Engineer: The target is the bacterial phosphonate C-P lyase system protein PhnH.

Target sequence: MLTTPVADAAETRANATYEAILWAFSRPGMPRRMPHSGEAGVIEALIDRECAVHAADPLLIPPLLQAGARLVEPEAADHVFAGRLTDPALLGRCRAGSALYPDDGATLVIRARFGQGAGVRFVGPGVDGGVKLRIGDLPEGFWRDRARCVRYPAGVDILFLDGEGLIGLPRSTTVEVM

Starting minibinder sequence: MKYPKDFENMTKKEAIKLLKKLLDEVDVNDIEDEQIKSLVEALIELKKQRPDGSNFPIELDFLKDFSKKLIKIIEEKQ

Predicted complex (target, then binder):
């Protein structure tokens, strides 16, 4: 007998990853979980042959190439995979787009530590009454630097990773440091 | 409602434009598969938040396949 449920299981896992990412951006600040830990699932969901990508972590280069991405500098990238963000200037190098071309704004993927760091409040569309949270392992001044990079509808969308966990910070979200 | 029949040569930009149109036309209550329903609800919410904003973060082959599913749902209810 061999139905091969592997194809259905793989499709179900891919859909679960898409679901987690889309809801992370749809409900900013609310944690979501992927079926698998780390950047690999995010690469599978976001990256295709039309994407220009920057990877600060060289371990991400093979899977990005396997997804068909073109590797570029941050200023030219549709998606930037920071790994753990150590260079505070990287955020400002990401494309923010413009009022005329907001779709040119990049998505930045950052490995972080949830439940640690300064208390912040996410406010904006998809955030009912504001969401208070902590995201650690970020460089000093990160929230100030992010605020300077966003001029809605231009800006950078950010996806924070902590293991299987995701938190989305779209450019439409205001962050208040508490 | 006229939808494309040839997806092979569709660009990502064209596929995103089609998906945004389908999200306006689909009735979420017509969707029986709970995972597909959740994906549509998330996409509708993203579209509301960024009506002239950033790209949907979706891989090209998924965009094409998902759009075909939505077209089928919409056409079966007409």
């Amino acid at each position: 007998m061999l139905t091969t449920p592997v194809a259905d299981a793989a499709e179900t896992r891919a859909n679960a990853t898409y679901e987690a990412i889309l809801w992370a951006f749809s409900r900013p600040g609310m944690p979501r979980r992927m079926p698998h830990s780390g950047e690999a699932g995010v690469i599978e969901a976001l990256i295709d042959r039309e994407c220009a990508v920057h990877a600060a972590d060289p371990l991400l280069i093979p899977p990005l190439l396997q997804a068909g991405a073109r590797l570029v500098e941050p200023e030219a990238a549709d998606h930037v995979f920071a790994g753990r963000l150590t260079d505070p200037a990287l955020l400002g190098r990401c494309r923010a787009g413009s009022a005329l071309y907001p779709d040119d704004g990049a998505t930045l993927v950052i490995r972080a530590r949830f439940g640690q760091g300064a208390g912040v409040r996410f406010v904006g569309p998809g955030v009912d009454g504001g969401v208070k949270l902590r995201i650690g392992d970020l460089p000093e001044g990160f929230w100030r630097d992010r605020a300077r990079c966003v001029r809605y509808p231009a800006g950078v969308d950010i996806l924070f990773l902590d293991g299987e966990g995701l938190i989305g910070l779209p450019r439409s979200t205001t962050v208040e440091v508490m | 409602m006229k939808y494309p029949k040839d997806f092979e040569n569709m660009t990502k930009k064209e596929a995103i434009k089609l998906l945004k149109k389908l999200l306006d036309e689909v009735d979420v209550n017509d969707i029986e598969d709970e995972q597909i329903k959740s994906l549509v609800e998330a996409l509708i919410e993203l579209k509301k938040q960024r009506p002239d904003g950033s790209n949907f973060p979706i891989e090209l082959d998924f965009l094409k396949d998902f759009s075909k599913k939505l077209i089928k749902i919409i056409e079966e209810k007409q």

Analyst: All structures and binding effects here are computed, and only experiments could confirm them.

Engineer: Would K64Y likely compromise the binder's hold on the target?

Analyst: Yes, the predicted hold is far weaker. K64, in the binder's third helix, sits near the target's positive R49, so removing its charge might seem helpful. With tyrosine there, however, the binder cannot be placed reliably, and the contacts don't explain why.

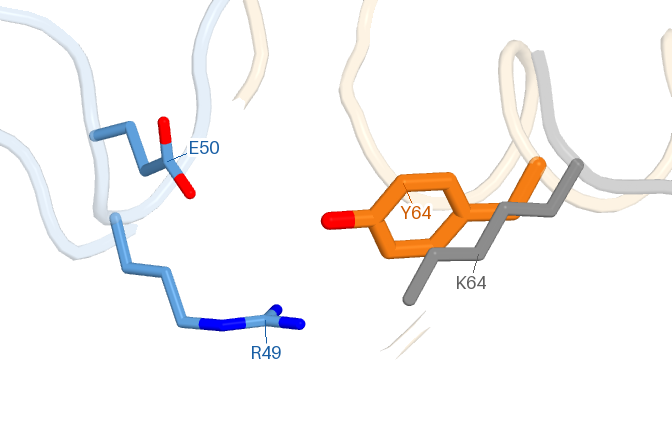
K64Y near target R49 and E50, with the old side chain in gray, the new one in orange and target residues in blue. Dashes in these pictures mark polar contacts in a single prediction; the text counts only contacts that most of the models share.

Engineer: If F62W were made, would you call the result a stronger or weaker binder?

Analyst: Stronger, by prediction. F62 in the binder's third helix rests against target Y18. Tryptophan keeps that aromatic contact and adds a hydrogen bond to target N15, plausibly through the ring NH that phenylalanine lacks. Binder E59 also comes against target D48. This mutant becomes the parent sequence.

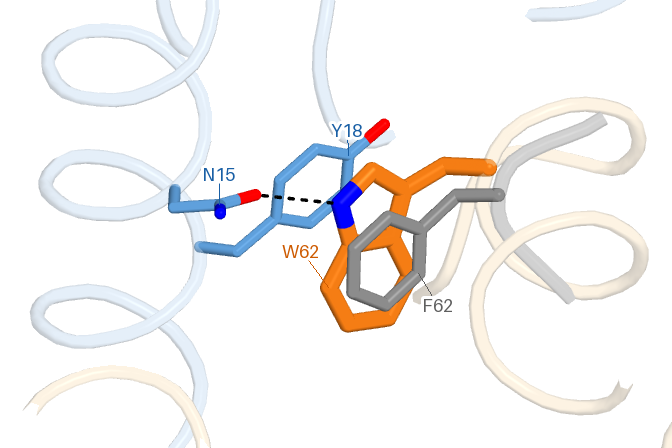
F62W beside target N15 and Y18.

Engineer: Suppose L39A/E76K were present. Would this become a poorer binder?

Analyst: Yes, a far poorer one is predicted, with no dependable binding arrangement. Binder L39, in the second helix, lies against target N15, Y18 and E19, while E76 in the third only grazes target T3. Losing the leucine's bulk is the likelier cause, though the two changes aren't separated.

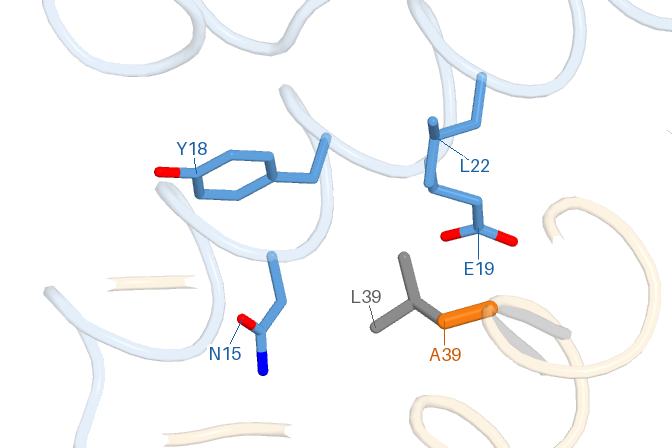
L39A laid onto the earlier pose, with target N15, Y18, E19 and L22.

Engineer: Is P51K affinity-enhancing, affinity-reducing or affinity-neutral?

Analyst: It is predicted to be strongly affinity-reducing in this parent sequence. The binder's loop proline just brushes target Y152. Lysine finds no lasting partner, and the binder sits differently on the target. Proline restricts the backbone, so its removal may let the loop rearrange.

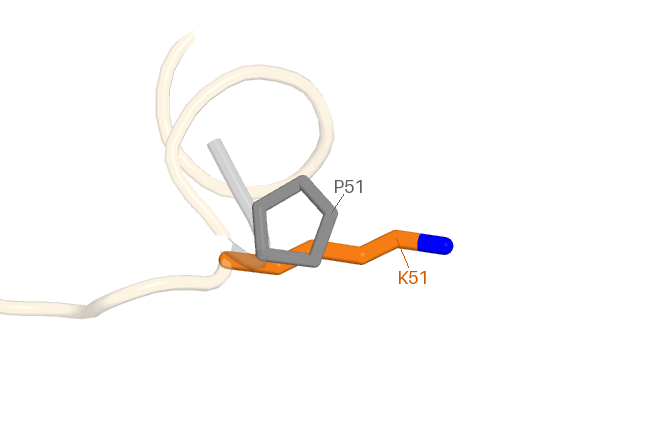
P51K with the old binder laid onto the new pose and no target residue close enough to draw.

Engineer: Would Q35E/E59S be likely to loosen the binder's hold?

Analyst: Yes, the computed hold is much weaker, with no trustworthy placement. Binder Q35, in the second helix, hydrogen-bonds to target N15 and the backbone of T12. Binder loop residue E59 bonds backbone to backbone with target A45 and lies against the like-charged D48. Glutamate at 35 would lose glutamine's side-chain hydrogen-bond donor, but neither change can be blamed alone.

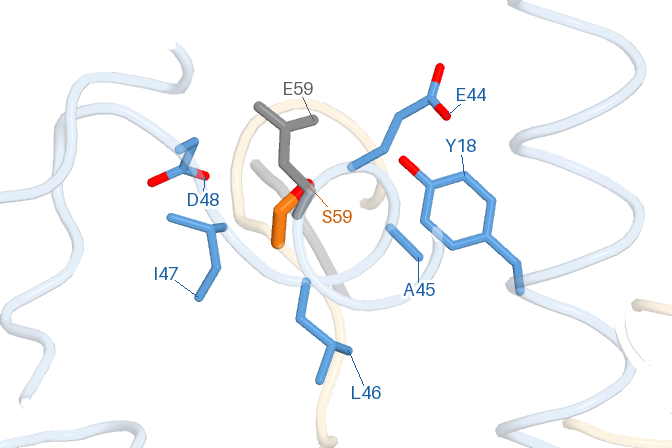
E59S with target Y18, A45, L46 and D48.

Engineer: With L46M, is the binder stronger or weaker?

Analyst: Weaker, as modelled. Position 46, in the binder's second helix, keeps its backbone hydrogen bond to target S26, and methionine adds packing against target L22 and F25. Those contacts don't account for the decline, although ordering a more flexible side chain may carry a cost.

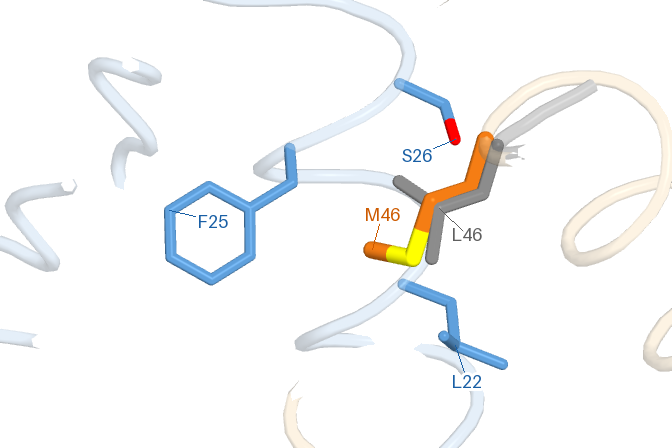
L46M beside target L22, F25 and S26.

Engineer: Suppose the binder carried L43E/L60F. Would it bind more poorly?

Analyst: No, it is expected to be about as good as before. In the binder's second helix, E43 retains leucine's contact with target L22 and both touches and hydrogen-bonds to Y18. In the third, F60 keeps the contacts with target D48 and reaches E50. Meanwhile, binder S38 loses a hydrogen bond to target W23, and binder L39 leaves target Y18. Gains and losses may cancel, and the parent sequence stays.

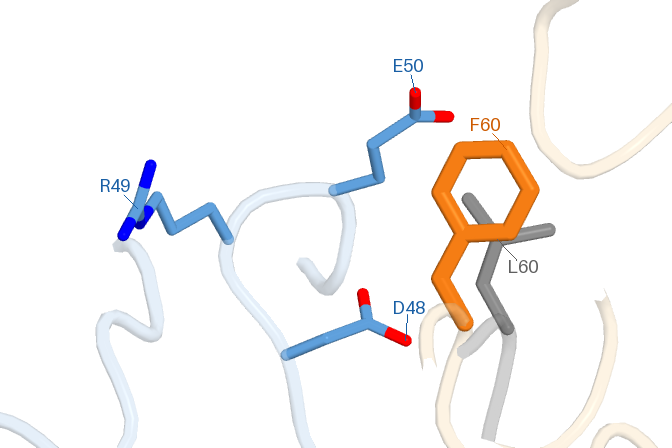
L60F beside target D48, R49 and E50.

Engineer: How would you categorise the effect of E59S/D65N on affinity?

Analyst: As affinity-enhancing, by prediction. Serine at binder position 59 removes a negative charge beside target D48 and hydrogen-bonds to target Y18 through both side chain and backbone. Nearby, binder N55 gains a bond to the backbone of target D103, and binder P57 meets target L22. Position 65, in the binder's third helix, has no stable target contact either way. That points toward serine, but E59S also appears in the much poorer Q35E/E59S mutant and is not isolated here. Both changes join the parent sequence.

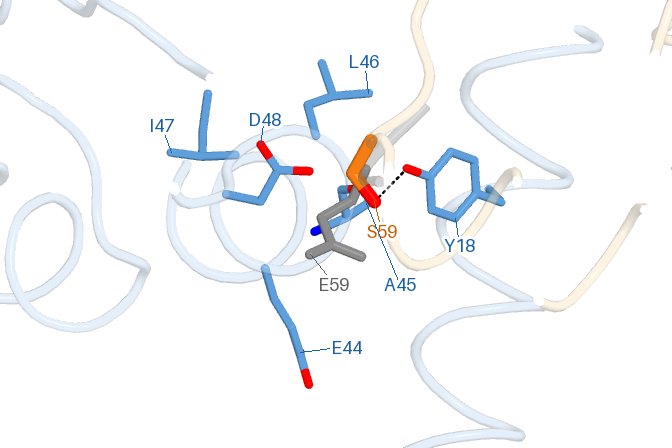
E59S among target Y18, A45, L46 and D48.

Engineer: Would K69E likely compromise the hold?

Analyst: Yes, severely, according to the prediction. K69, in the binder's third helix, forms a salt bridge with target E11. Glutamate loses that pairing, and binder N55 loses its bond to target D103. Bringing a negative charge toward E11 may cost more than simply giving up the bridge.

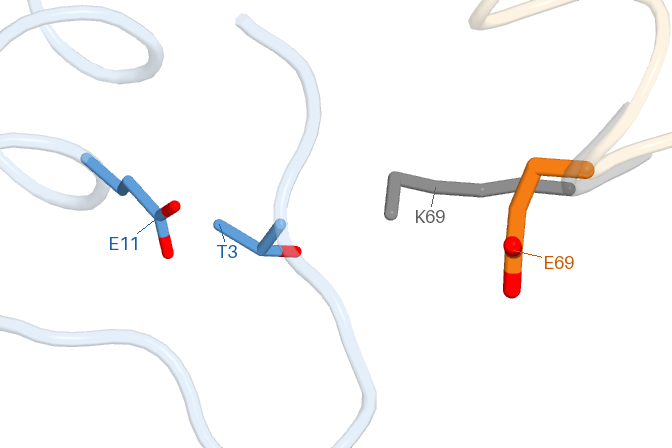
K69E with target T3 and E11.

Engineer: If Q49I were made, would the binder be stronger or weaker?

Analyst: Neither; predicted binding is comparable. Q49, in the binder's second helix, lies against target S26 and P125 and hydrogen-bonds to the S26 backbone. Isoleucine keeps the packing without the bond, while the backbone of binder L46 gains a bond to S26. Glutamine's bond therefore seems dispensable, but the change isn't carried forward.

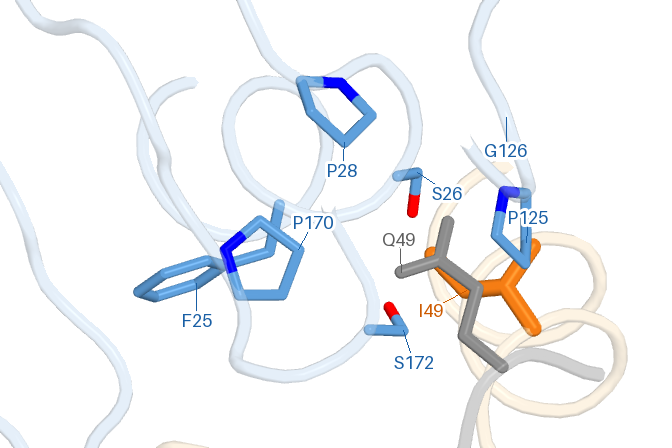
Q49I near target S26, P125 and G126.

Engineer: Suppose it were Q49K instead. Would that be a poorer binder?

Analyst: Yes, a poorer one in the prediction. Lysine touches target S26 and G126 but gives up P125 and the hydrogen bond. Binder S38 also loses its bonds to target W23 and its packing against E19. Since isoleucine manages without glutamine's bond, these other losses or the new charge are likelier causes.

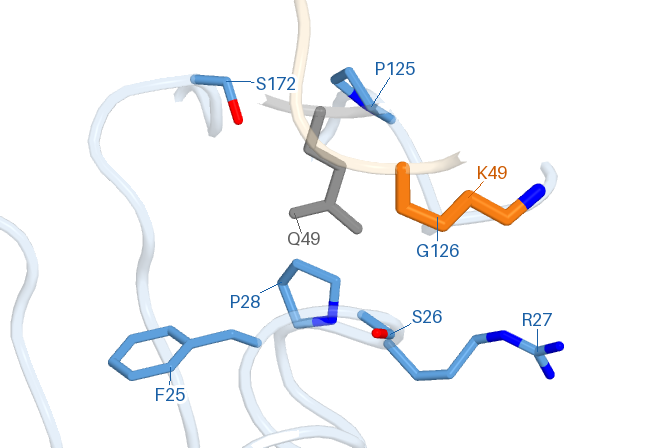
Q49K near target S26, R27, P125 and G126.

Engineer: Does R50N enhance affinity, reduce it or leave it alone?

Analyst: It greatly reduces predicted affinity. R50, in the binder's second helix, forms a salt bridge with target D157 despite the nearby positive target R171. The shorter, neutral asparagine hydrogen-bonds to target S172 instead. A new bridge from binder K13 to target D104 apparently cannot make up for the lost one.

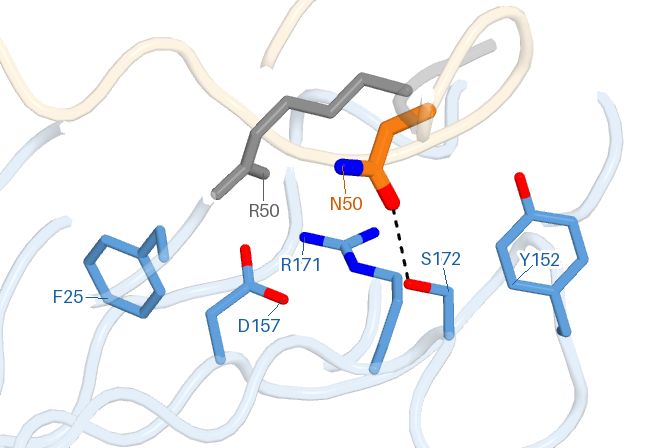
R50N with target D157, R171 and S172.

Engineer: Would E32Y/A42S likely weaken the binder's grip?

Analyst: Yes, the modelled grip is far weaker. Binder loop position 32 makes no persistent target contact with either residue. Binder A42, in the second helix, nestles against target L22 and W23 and bonds through its backbone to S26. Serine keeps only the W23 contact, and binder S38 loses its bonds to W23. A hydroxyl may suit this close, nonpolar spot badly, though E32Y could contribute.

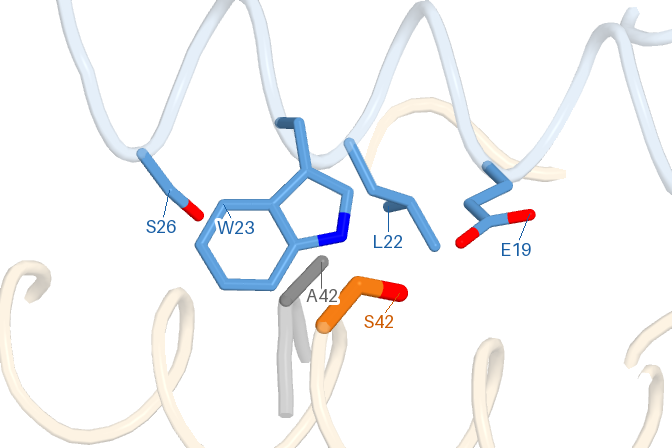
A42S beside target E19, L22, W23 and S26.

Engineer: Would you call the I58V/K69Q mutant stronger or weaker?

Analyst: Neither; it is computed to bind much like the parent sequence, which is kept. Valine in the binder's loop retains isoleucine's contact with target Y18 and adds L22, while binder Q69 loses the bridge to target E11. Either valine compensates, or a neutral residue at 69 is tolerated where a negative one is not.

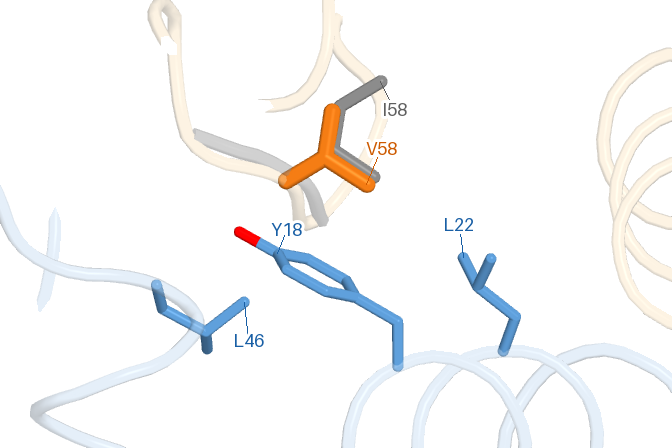
I58V with target Y18, L22 and L46.

Engineer: Suppose S38L/R50V were present. Would binding be poorer?

Analyst: Yes, far poorer by prediction, and no convincing complex emerges. Binder S38 hydrogen-bonds to target E19 and W23, which leucine's larger, nonpolar side chain cannot do. Valine at binder position 50 cannot pair with target D157. The R50N result suggests that losing arginine could be enough, so the cost of S38L remains uncertain.

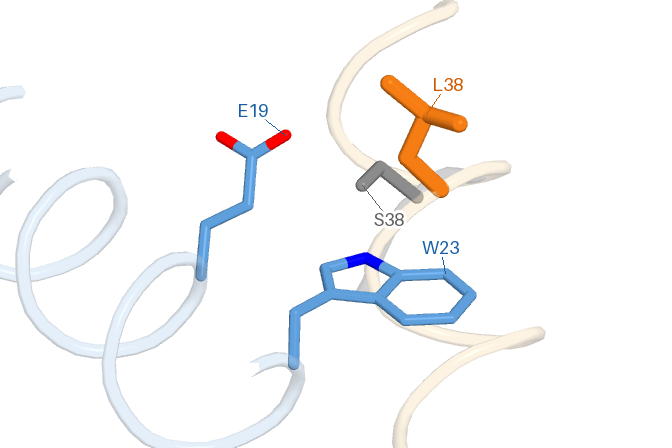
S38L laid onto the earlier pose, with target E19 and W23.

Engineer: Categorise P51K in the current parent sequence: affinity-enhancing, reducing or neutral?

Analyst: Affinity-enhancing, in this prediction. Lysine again replaces proline's glancing contact with target Y152 with no stable contact of its own. This time, though, binder D52 settles against Y152 and binder S54 against target R171, suggesting that a freer loop fits better. The same change is strongly unfavorable without E59S/D65N, so its effect depends on the surrounding sequence. P51K joins the parent sequence.

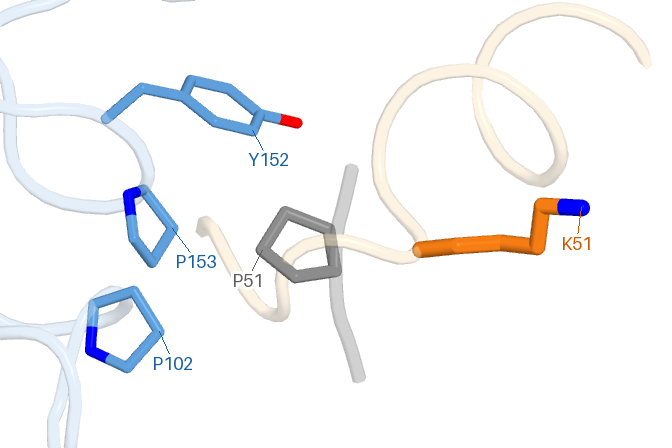
P51K near target P102, Y152 and P153.

Engineer: Would D52E likely compromise the hold on the target?

Analyst: Yes, a weaker hold is expected. Binder loop residue D52 rests on target Y152 and hydrogen-bonds to it. Glutamate loses both interactions, and binder S54 comes away from target R171. The charge is unchanged, so the extra length probably spoils the fit.

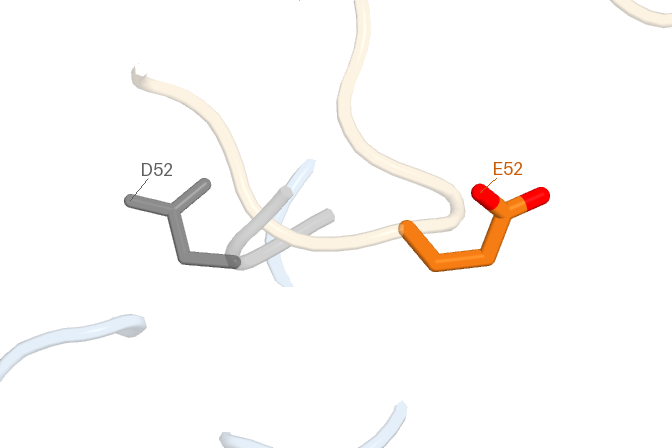
D52E with the old binder laid onto the new pose and no target residue close enough to draw.

Engineer: If L39I were made, would the result be stronger or weaker?

Analyst: Neither; modelled binding is about the same. Isoleucine in the binder's second helix keeps the contacts with target N15 and E19 but loses Y18. Similar nonpolar bulk seems sufficient here. The parent sequence is unchanged.

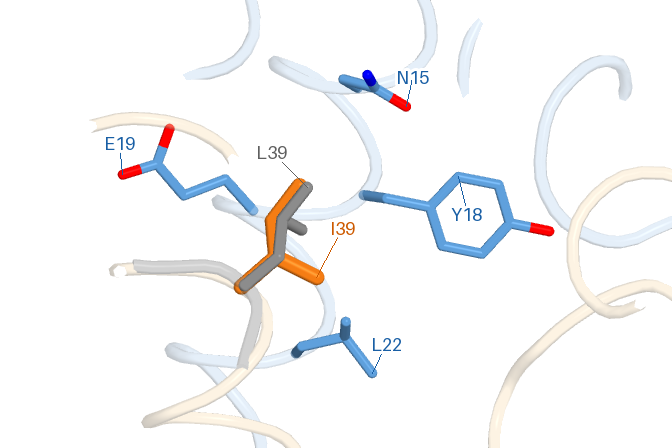
L39I beside target N15, Y18, E19 and L22.

Engineer: Which design comes out best overall?

Analyst: The one carrying P51K/E59S/F62W/D65N. It is predicted to bind far better than the starting design, with a confidently modelled interface.

Its sequence: MKYPKDFENMTKKEAIKLLKKLLDEVDVNDIEDEQIKSLVEALIELKKQRKDGSNFPISLDWLKNFSKKLIKIIEEKQ

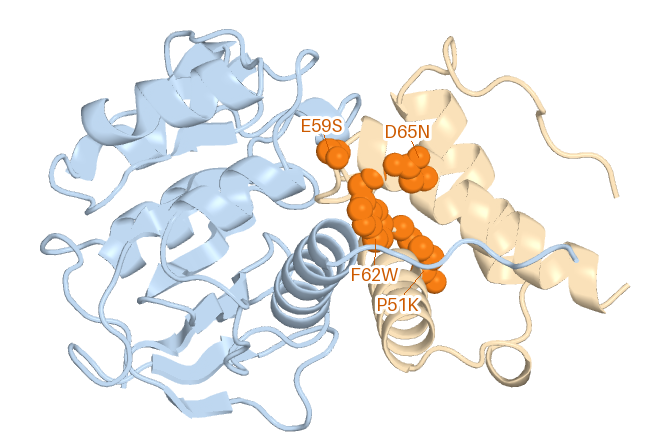
The whole final complex, with the target pale blue, the binder pale orange and side chains that differ from the start as orange spheres.

Engineer: What does this target want from a binder?

Analyst: The predictions favor a second helix lying along the target's helical surface from N15 to S26. On the binder, that means a bulky nonpolar residue at 39, small alanine at 42, leucine over methionine at 46, and probably serine at 38 to bond with target E19 and W23. Binder position 49 takes glutamine or isoleucine, while 50 favors arginine to pair with target D157.

In the binder's loop and third helix, they favor aspartate at 52 against target Y152, nonpolar residues at 57 and 58, and tryptophan at 62 to engage target N15 and Y18. Serine at binder position 59 is favored together with N65, and lysine at 51 helps only with that pair present.

They disfavor a negative charge at binder position 69, lysine at 49, tyrosine at 64 and a longer acid at 52. Shrinking binder L39 or making A42 polar also looks risky, though that evidence comes from paired changes.